Student: How does a binder grip a helical surface where greasy leucine, methionine and aromatic side chains lie beside charged aspartate and glutamate? The target is an HPt domain-containing protein from Bacteroidota, possibly just one domain of it, and the binder is a nanobody.

Target: MKYLPKIIDLDYLKKLSGGNTQLVVDMIKLFITEINIEIKLIEKGIVDNDFTLIKASIHNIRGVIHYVGLDKIVKKDLLEIEKLTINHLDTLEIELLFSKTNKQFKRAIDELNDWISLLNVQKTCE

Starting nanobody: QVQLQQSGGGLVQAGGSLRLSCAASGRTFSVRAMGWFRQAPGKEREFVGGINRGGTFITYADSVRGRFTISRDDAKATVYLQMNSLKPEDTAVYYCATSGILFPPDYLGGDDIWGQGTQVTVSS

Structure prediction before any mutation:
Amino acid sequence: MKYLPKIIDLDYLKKLSGGNTQLVVDMIKLFITEINIEIKLIEKGIVDNDFTLIKASIHNIRGVIHYVGLDKIVKKDLLEIEKLTINHLDTLEIELLFSKTNKQFKRAIDELNDWISLLNVQKTCE
Amino acid sequence: QVQLQQSGGGLVQAGGSLRLSCAASGRTFSVRAMGWFRQAPGKEREFVGGINRGGTFITYADSVRGRFTISRDDAKATVYLQMNSLKPEDTAVYYCATSGILFPPDYLGGDDIWGQGTQVTVSS
């Protein structure tokens, strides 16, 4: 197996699911789907200078980043982006800071998909 | 902020049906992802099922699969739990909960919002 530094932490979700592996997989897939939707909304908000949309989407993401342990990595930057939407000056600073957090979301999604893929291989071999 | 108002529940004979409702308030056009949970006396709260914002993803705990159905009415910002073929083991306080774009799998989450709870009692 190739070594990859982990940024996700599934302990919270595993505990929440009471050891039900399929529920963990379902919740991960749902997390990926919903985060990608919100990322697209933020990108649209940046293009359109829609600070209300950006703020709402950042707020939505903040509510669920703990599912996979991302709160320790991106929470501070997300709060700063939300604060920047209050001033309504322009989206350049927001875009720069969101680009940083978006890289972490993409890493997390890759790690989550890798975890699901390894689990499916184990099921097939049994 | 978002608030969850639950309704429905009550006493029913085994084999009967009930429908629980959970209405979200706050955002005018937003329909929230919603999870249903239950807690019987002396037991830990357990996941019953959940539905995403678009209604395209629905999941159930094995103990209720095939008997319970989750649905949503986006115009009323309301999610329903239709419970059929009820058993005495289904007796519990039922809760709905949301994290906005996801539903929490239990009650320990940080920014999760929970309804007030609804008693369901299934007699033999």

Tutor: It has to cover the nonpolar surface without burying unpaired charges. Every structure and binding effect we discuss is computed, not measured. Numbering runs sequentially along each chain, with no antibody scheme.

At the start, the binder's CDR3 loop lays I101, L102, F103 and P105 over a patch that includes target L16, M27, L30, F31, V64 and Y67. From CDR2, R53 forms salt bridges with target E34 and E38, and T59 hydrogen bonds to target D26. Each variant is made from the best design so far and compared with it.

Student: What does N52D do in CDR2?

Tutor: Predicted affinity decreases. N52 rests against target L30, and the variant has no reliable pose. Aspartate is nearly the same shape but charged, which may be unwelcome near a leucine and the acidic target E34.

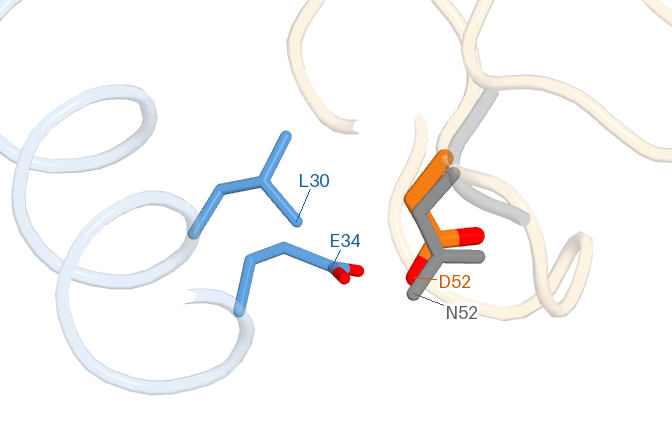
N52D beside target L30 and E34, with the old side chain gray, the new one orange and target residues blue. The close-ups each come from a single predicted structure, whose polar contacts are dashed; the discussion ignores those that don't recur across predictions.

Student: And I101E, G110E and D111N, all in CDR3?

Tutor: That is a much poorer predicted binder, with no dependable placement. I101 packs against target E34, E38, N60 and V64, so glutamate would bring acid next to acid. G110 and D111 have no steady target contacts, but their replacement could still contribute.

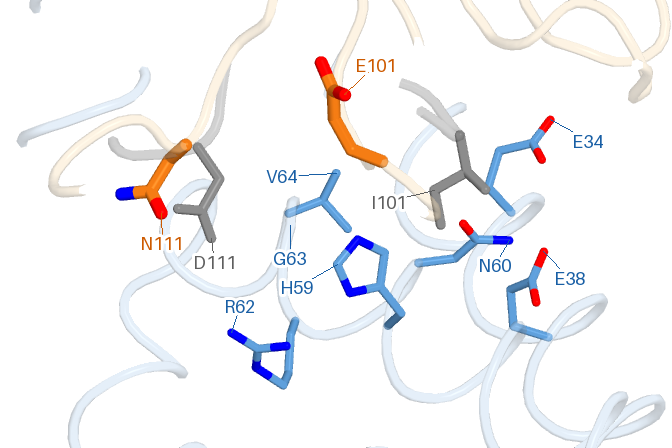
I101E and D111N laid onto the earlier pose, near target E34, E38, N60 and V64.

Student: How about R32S in CDR1, with F103H and L108G in CDR3?

Tutor: Predicted affinity is far lower, and the pose is uncertain. F103 covers target M27 and L30, which the smaller, more polar histidine may do less well. L108 only grazes the target and R32 has no steady contact, though none of the three is tested alone.

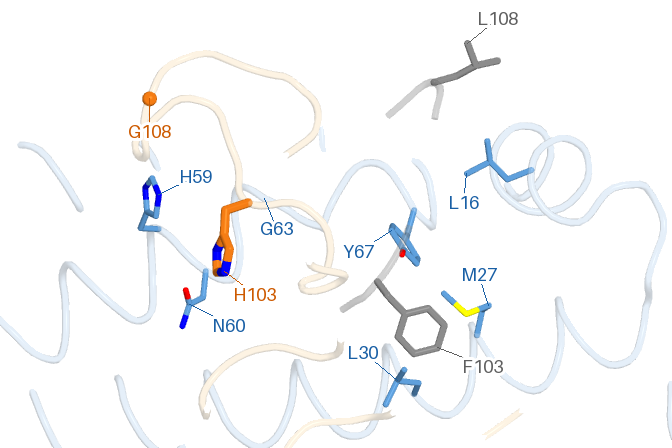
F103H and L108G overlaid on the earlier pose, with target L16, M27, L30 and Y67.

Student: Suppose we combine R27L, F57S and S99Q, one in each CDR?

Tutor: Predicted affinity falls sharply, and no convincing complex emerges. Serine removes the F57 ring that lies on target D26 and L30, a plausible cost. Binder R27 makes no lasting contact, while S99 skims target G63, V64 and Y67. Their shares cannot be separated.

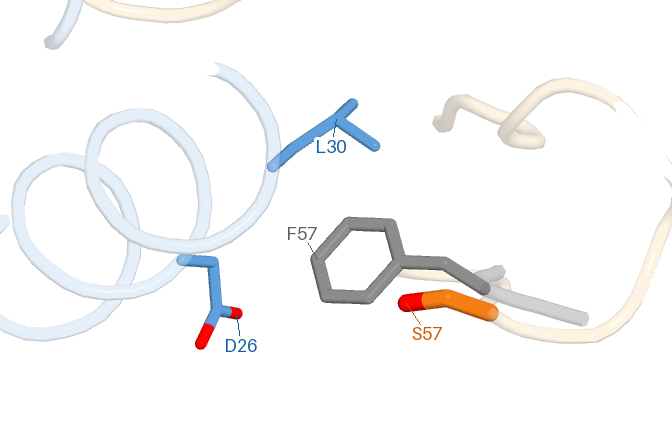
F57S placed on the earlier pose, beside target D26 and L30.

Student: What comes of I101H, F103I and D111L?

Tutor: A far poorer predicted binder, whose position is unresolved. Two packing residues change together: I101, against target V64, becomes a polar ring, and F103, against M27 and L30, loses its ring. Shape may matter as well as greasiness, but this combination cannot establish that.

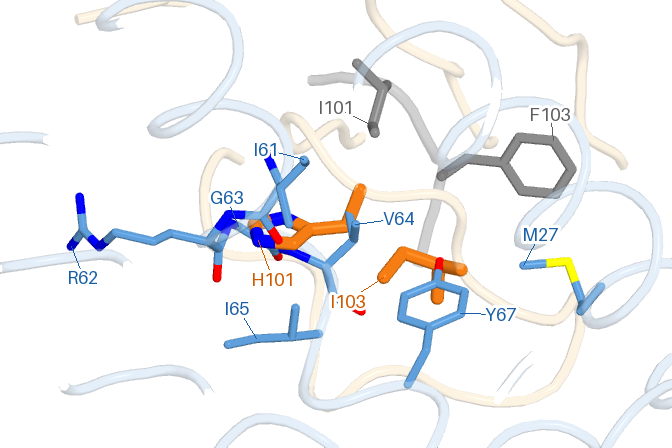
I101H and F103I superimposed on the earlier pose, near target M27, V64 and Y67.

Student: What about N52Q?

Tutor: Predicted affinity is lower, with no trustworthy pose. Glutamine keeps the neutral amide and adds one carbon. Since aspartate also loses, the spot beside target L30 seems sensitive to both length and chemistry.

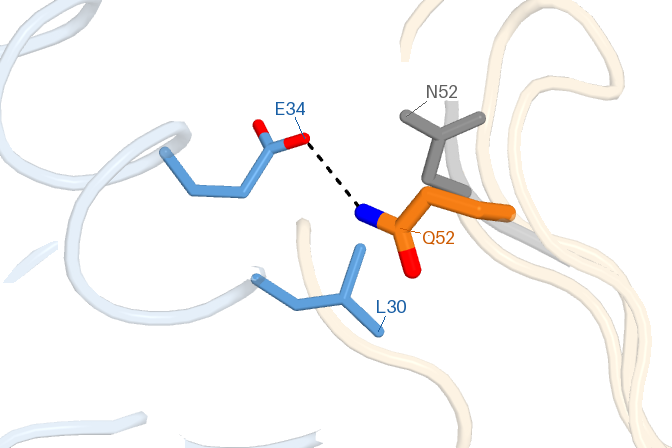
N52Q next to target L30 and E34.

Student: And F57Y, S99A and P105L together?

Tutor: They make a poorer predicted binder, and its placement is doubtful. F57 gains a hydroxyl near target D26 and L30, and the peripheral S99 loses one. P105 sits against target L16, M27 and Y67; leucine stays nonpolar but gives up proline's backbone constraint. Any of these could matter.

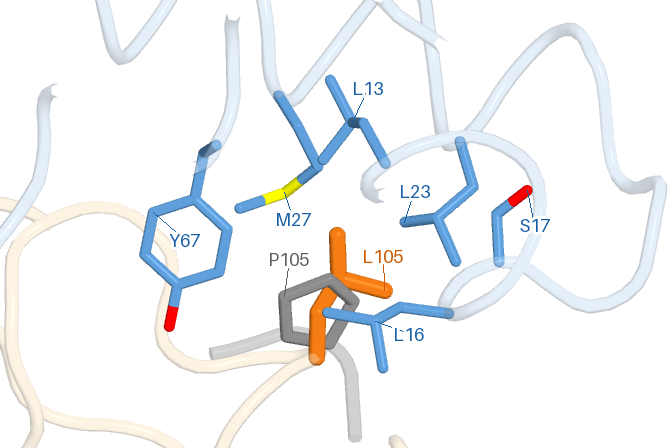
P105L among target L16, L23, M27 and Y67.

Student: What does P105N do by itself?

Tutor: Predicted affinity drops steeply, leaving no credible pose. Asparagine both frees the backbone and offers a polar amide where proline meets target L16, M27 and Y67. With the leucine variant, this suggests that proline suits the starting loop.

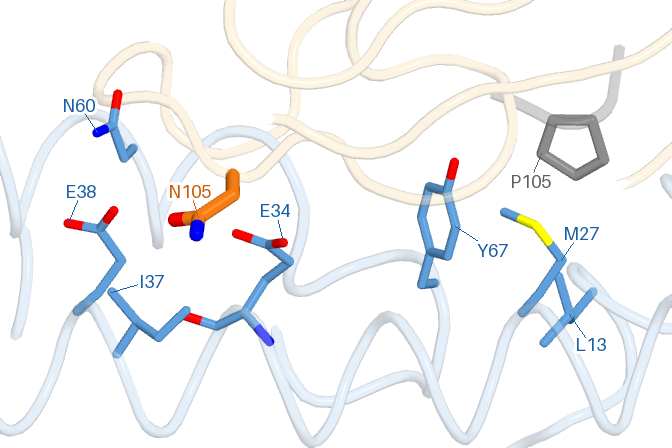
P105N laid onto the earlier pose, with target L13, M27 and Y67 among the residues drawn.

Student: How do N52H, L108F and G109Y fare?

Tutor: Predicted affinity is much lower, and the binder finds no settled position. All three add rings. N52 lies against target L30, L108 brushes Y12, K15 and L16, and the G109 backbone hydrogen bonds to target Y12. Crowding or a changed loop shape could explain it.

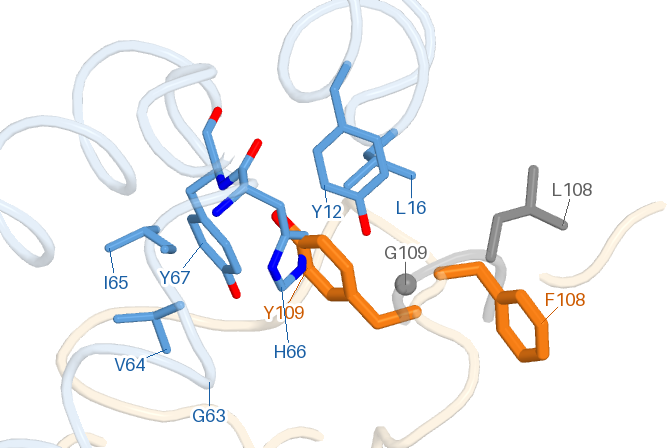
G109Y and L108F overlaid on the earlier pose, near target Y12, L16 and Y67.

Student: What happens with F103P?

Tutor: It is a much poorer predicted binder, without a reliable pose. Here the position is isolated. Proline removes the broad face covering target M27 and L30 and restricts the backbone, so either packing or loop geometry may suffer.

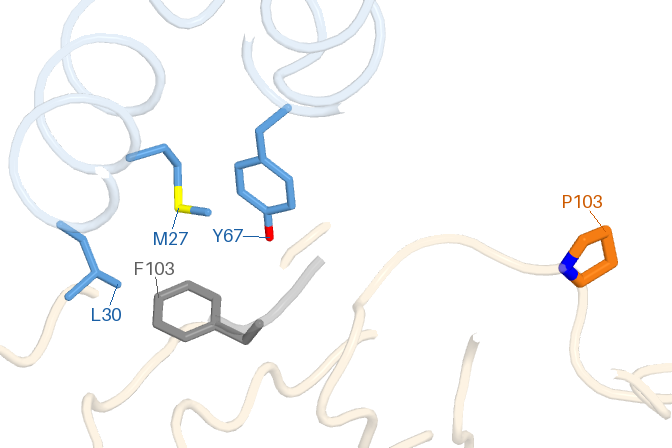
F103P set on the earlier pose, beside target M27, L30 and Y67.

Student: And D106E, in CDR3?

Tutor: Predicted affinity goes down. D106 touches target L16, and glutamate carries the same charge farther out. With the variant's pose uncertain, the contacts do not explain the loss.

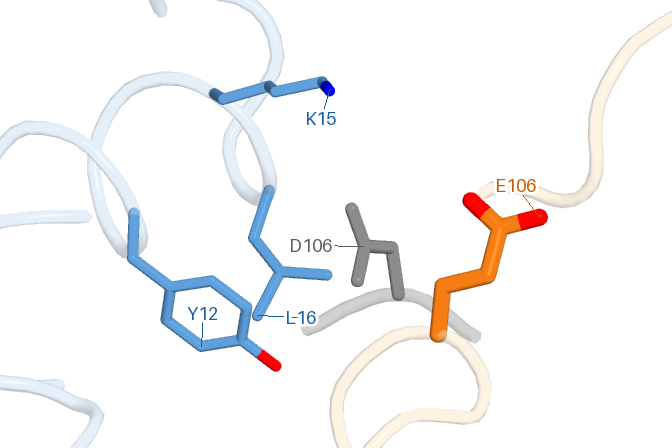
D106E near target Y12, K15 and L16.

Student: What of S99D, F103Y and D111I?

Tutor: Predicted affinity decreases greatly, and no pose is well supported. S99D puts charge near target V64 and Y67, F103Y adds a hydroxyl by M27 and L30, and D111I removes a charge with no steady target partner. Burying polar groups may be costly, though no single substitution can be blamed.

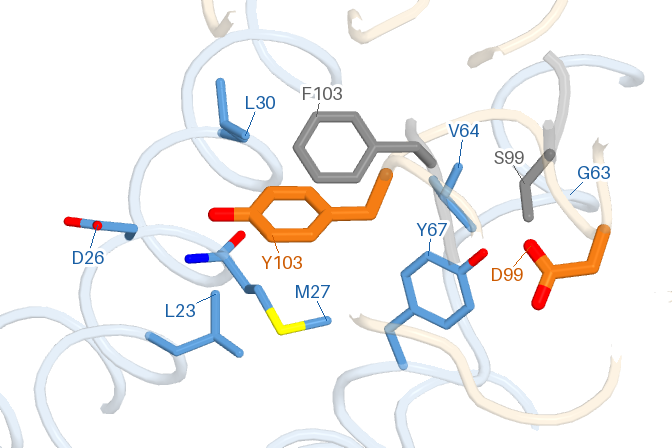
F103Y and S99D with target M27, L30, V64 and Y67.

Student: What does P104V do in CDR3?

Tutor: It gives a much better predicted binder and becomes the best design so far. P104 scarcely reaches target Y67. Valine packs against target L23 and M27, and its backbone hydrogen bonds to Y67. Unlike proline, it has a backbone NH and more freedom to turn, which may let the loop seat better.

The pose shifts too. Binder F57 reaches target K29, L102 reaches M27, and D106 hydrogen bonds to Y12, while P105 leaves L16, M27 and Y67.

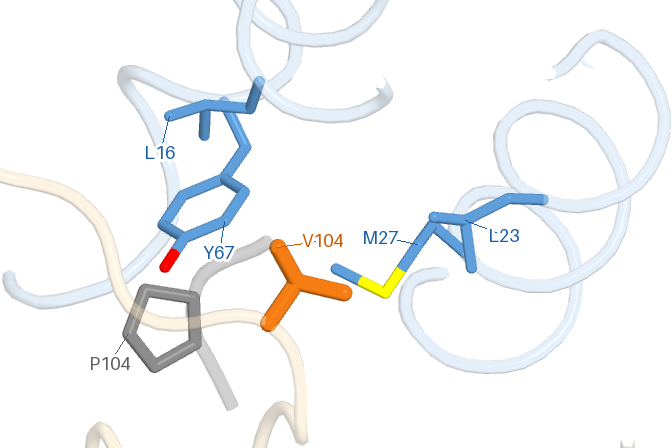
P104V among target L16, L23, M27 and Y67.

Student: With V104 carried forward, what about R53K?

Tutor: Predicted affinity is far lower. Arginine pairs with both target E34 and E38, whereas lysine pairs only with E34. The broad guanidinium group probably spans the two acids better. Binder S99 gains a hydrogen bond to target Y67, but L102 loses V64 and V104 loses L23.

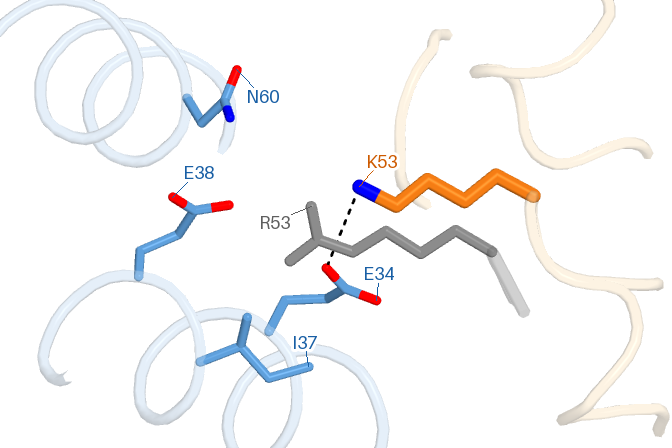
R53K facing target E34, I37, E38 and N60.

Student: And L102Y, in CDR3?

Tutor: That variant is a far poorer predicted binder. Tyrosine keeps leucine's contacts with target M27, L30, V64 and Y67, adds F31, and hydrogen bonds to the M27 backbone. Yet binder F103 loses target M27, V104 loses L23, and R53 no longer packs against E34. The larger ring seems to gain its contacts at its neighbors' expense.

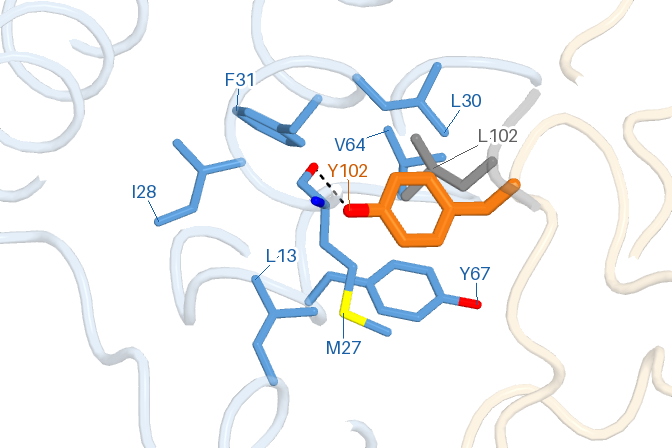
L102Y surrounded by target M27, L30, F31, V64 and Y67.

Student: How does I101S turn out?

Tutor: Predicted affinity falls a long way, and the pose becomes unreliable. Serine is too small to reproduce isoleucine's likely fit against target E34, N60 and V64. A need for nonpolar bulk here would also fit the earlier variants containing glutamate or histidine.

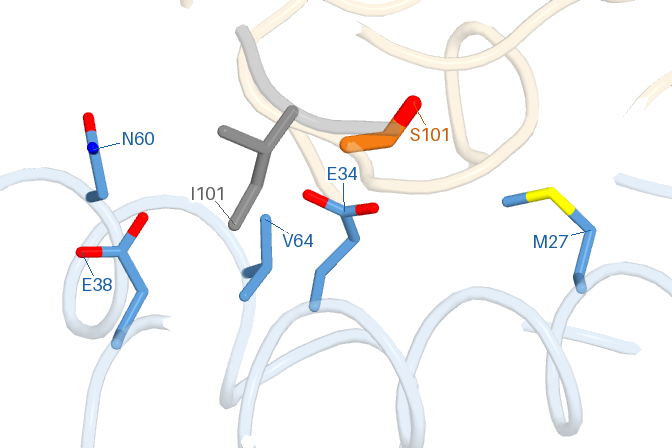
I101S laid onto the earlier pose, near target E34, E38, N60 and V64.

Student: What about T59A in CDR2, with Y107K and L108K in CDR3?

Tutor: Predicted affinity increases greatly, and all three join V104 in the best design so far. A59 still packs against target D26, without threonine's hydrogen bond. Y107's packing on target Y12 and L16 gives way to a backbone hydrogen bond from K107 to Y12. K108 touches Y12 as leucine does, while R53 loses its packing against target E34.

Neither lysine forms a salt bridge with the target, and the contacts do not readily explain so large a gain. The credit belongs to the set.

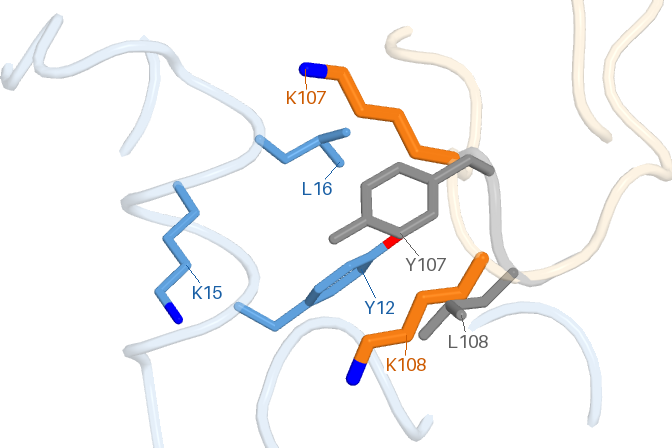
Y107K and L108K beside target Y12, K15 and L16.

Student: And F57Y, A59T and V104P on that design?

Tutor: Predicted affinity is much lower. Y57 keeps target L30 but loses K29, and the restored T59 has no steady contact, even with D26. P104 merely grazes target Y67, giving up valine's hydrogen bond and its packing on L16, L23 and M27. The pose shifts, and binder L102, D106 and K108 also lose contacts. Proline is the likeliest cause, given P104V alone, but the other substitutions may contribute.

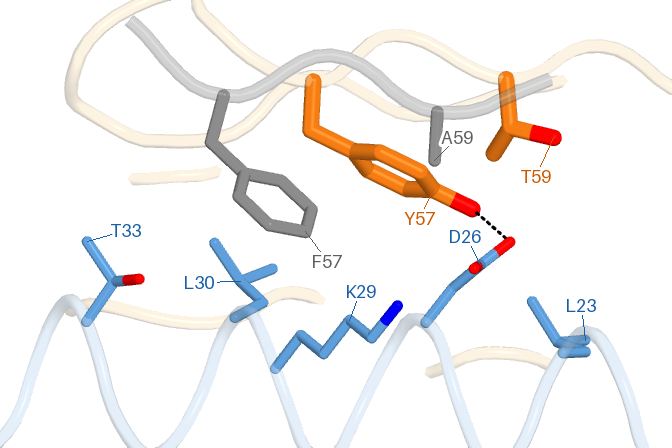
F57Y and A59T near target D26, K29 and L30.

Student: Which design is best overall?

Tutor: The one carrying T59A, P104V, Y107K and L108K. Its predicted affinity is far higher than the starting nanobody's, and its interface is modelled with confidence.

Final nanobody: QVQLQQSGGGLVQAGGSLRLSCAASGRTFSVRAMGWFRQAPGKEREFVGGINRGGTFIAYADSVRGRFTISRDDAKATVYLQMNSLKPEDTAVYYCATSGILFVPDKKGGDDIWGQGTQVTVSS

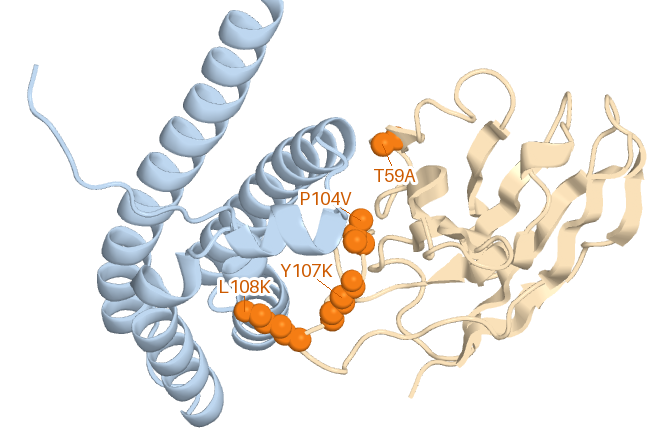
The whole final complex, with the target pale blue, the binder pale orange and side chains that differ from the start as orange spheres.

Student: So what does this target want from a binder?

Tutor: The predictions favor a closely fitted nonpolar stretch in CDR3: I101 against target V64, L102 among M27, L30, F31, V64 and Y67, and F103 over M27 and L30. At 104 they favor valine, which reaches target L16, L23 and M27 and makes a backbone hydrogen bond to Y67.

Around that core, they favor R53 bridging target E34 and E38, N52 hydrogen bonding to E34, and the short D106 hydrogen bonding to Y12 and H66. Binder F47 and F57 add packing on target L23 and L30, respectively. A59, K107 and K108 are supported only as a group.

They disfavor serine at 101, tyrosine at 102, proline at 103 or 104, and asparagine at 105 in the starting loop. Even conservative swaps at 52, 53 and 106 lower predicted affinity, so keep the length and shape of those side chains as well as their charge.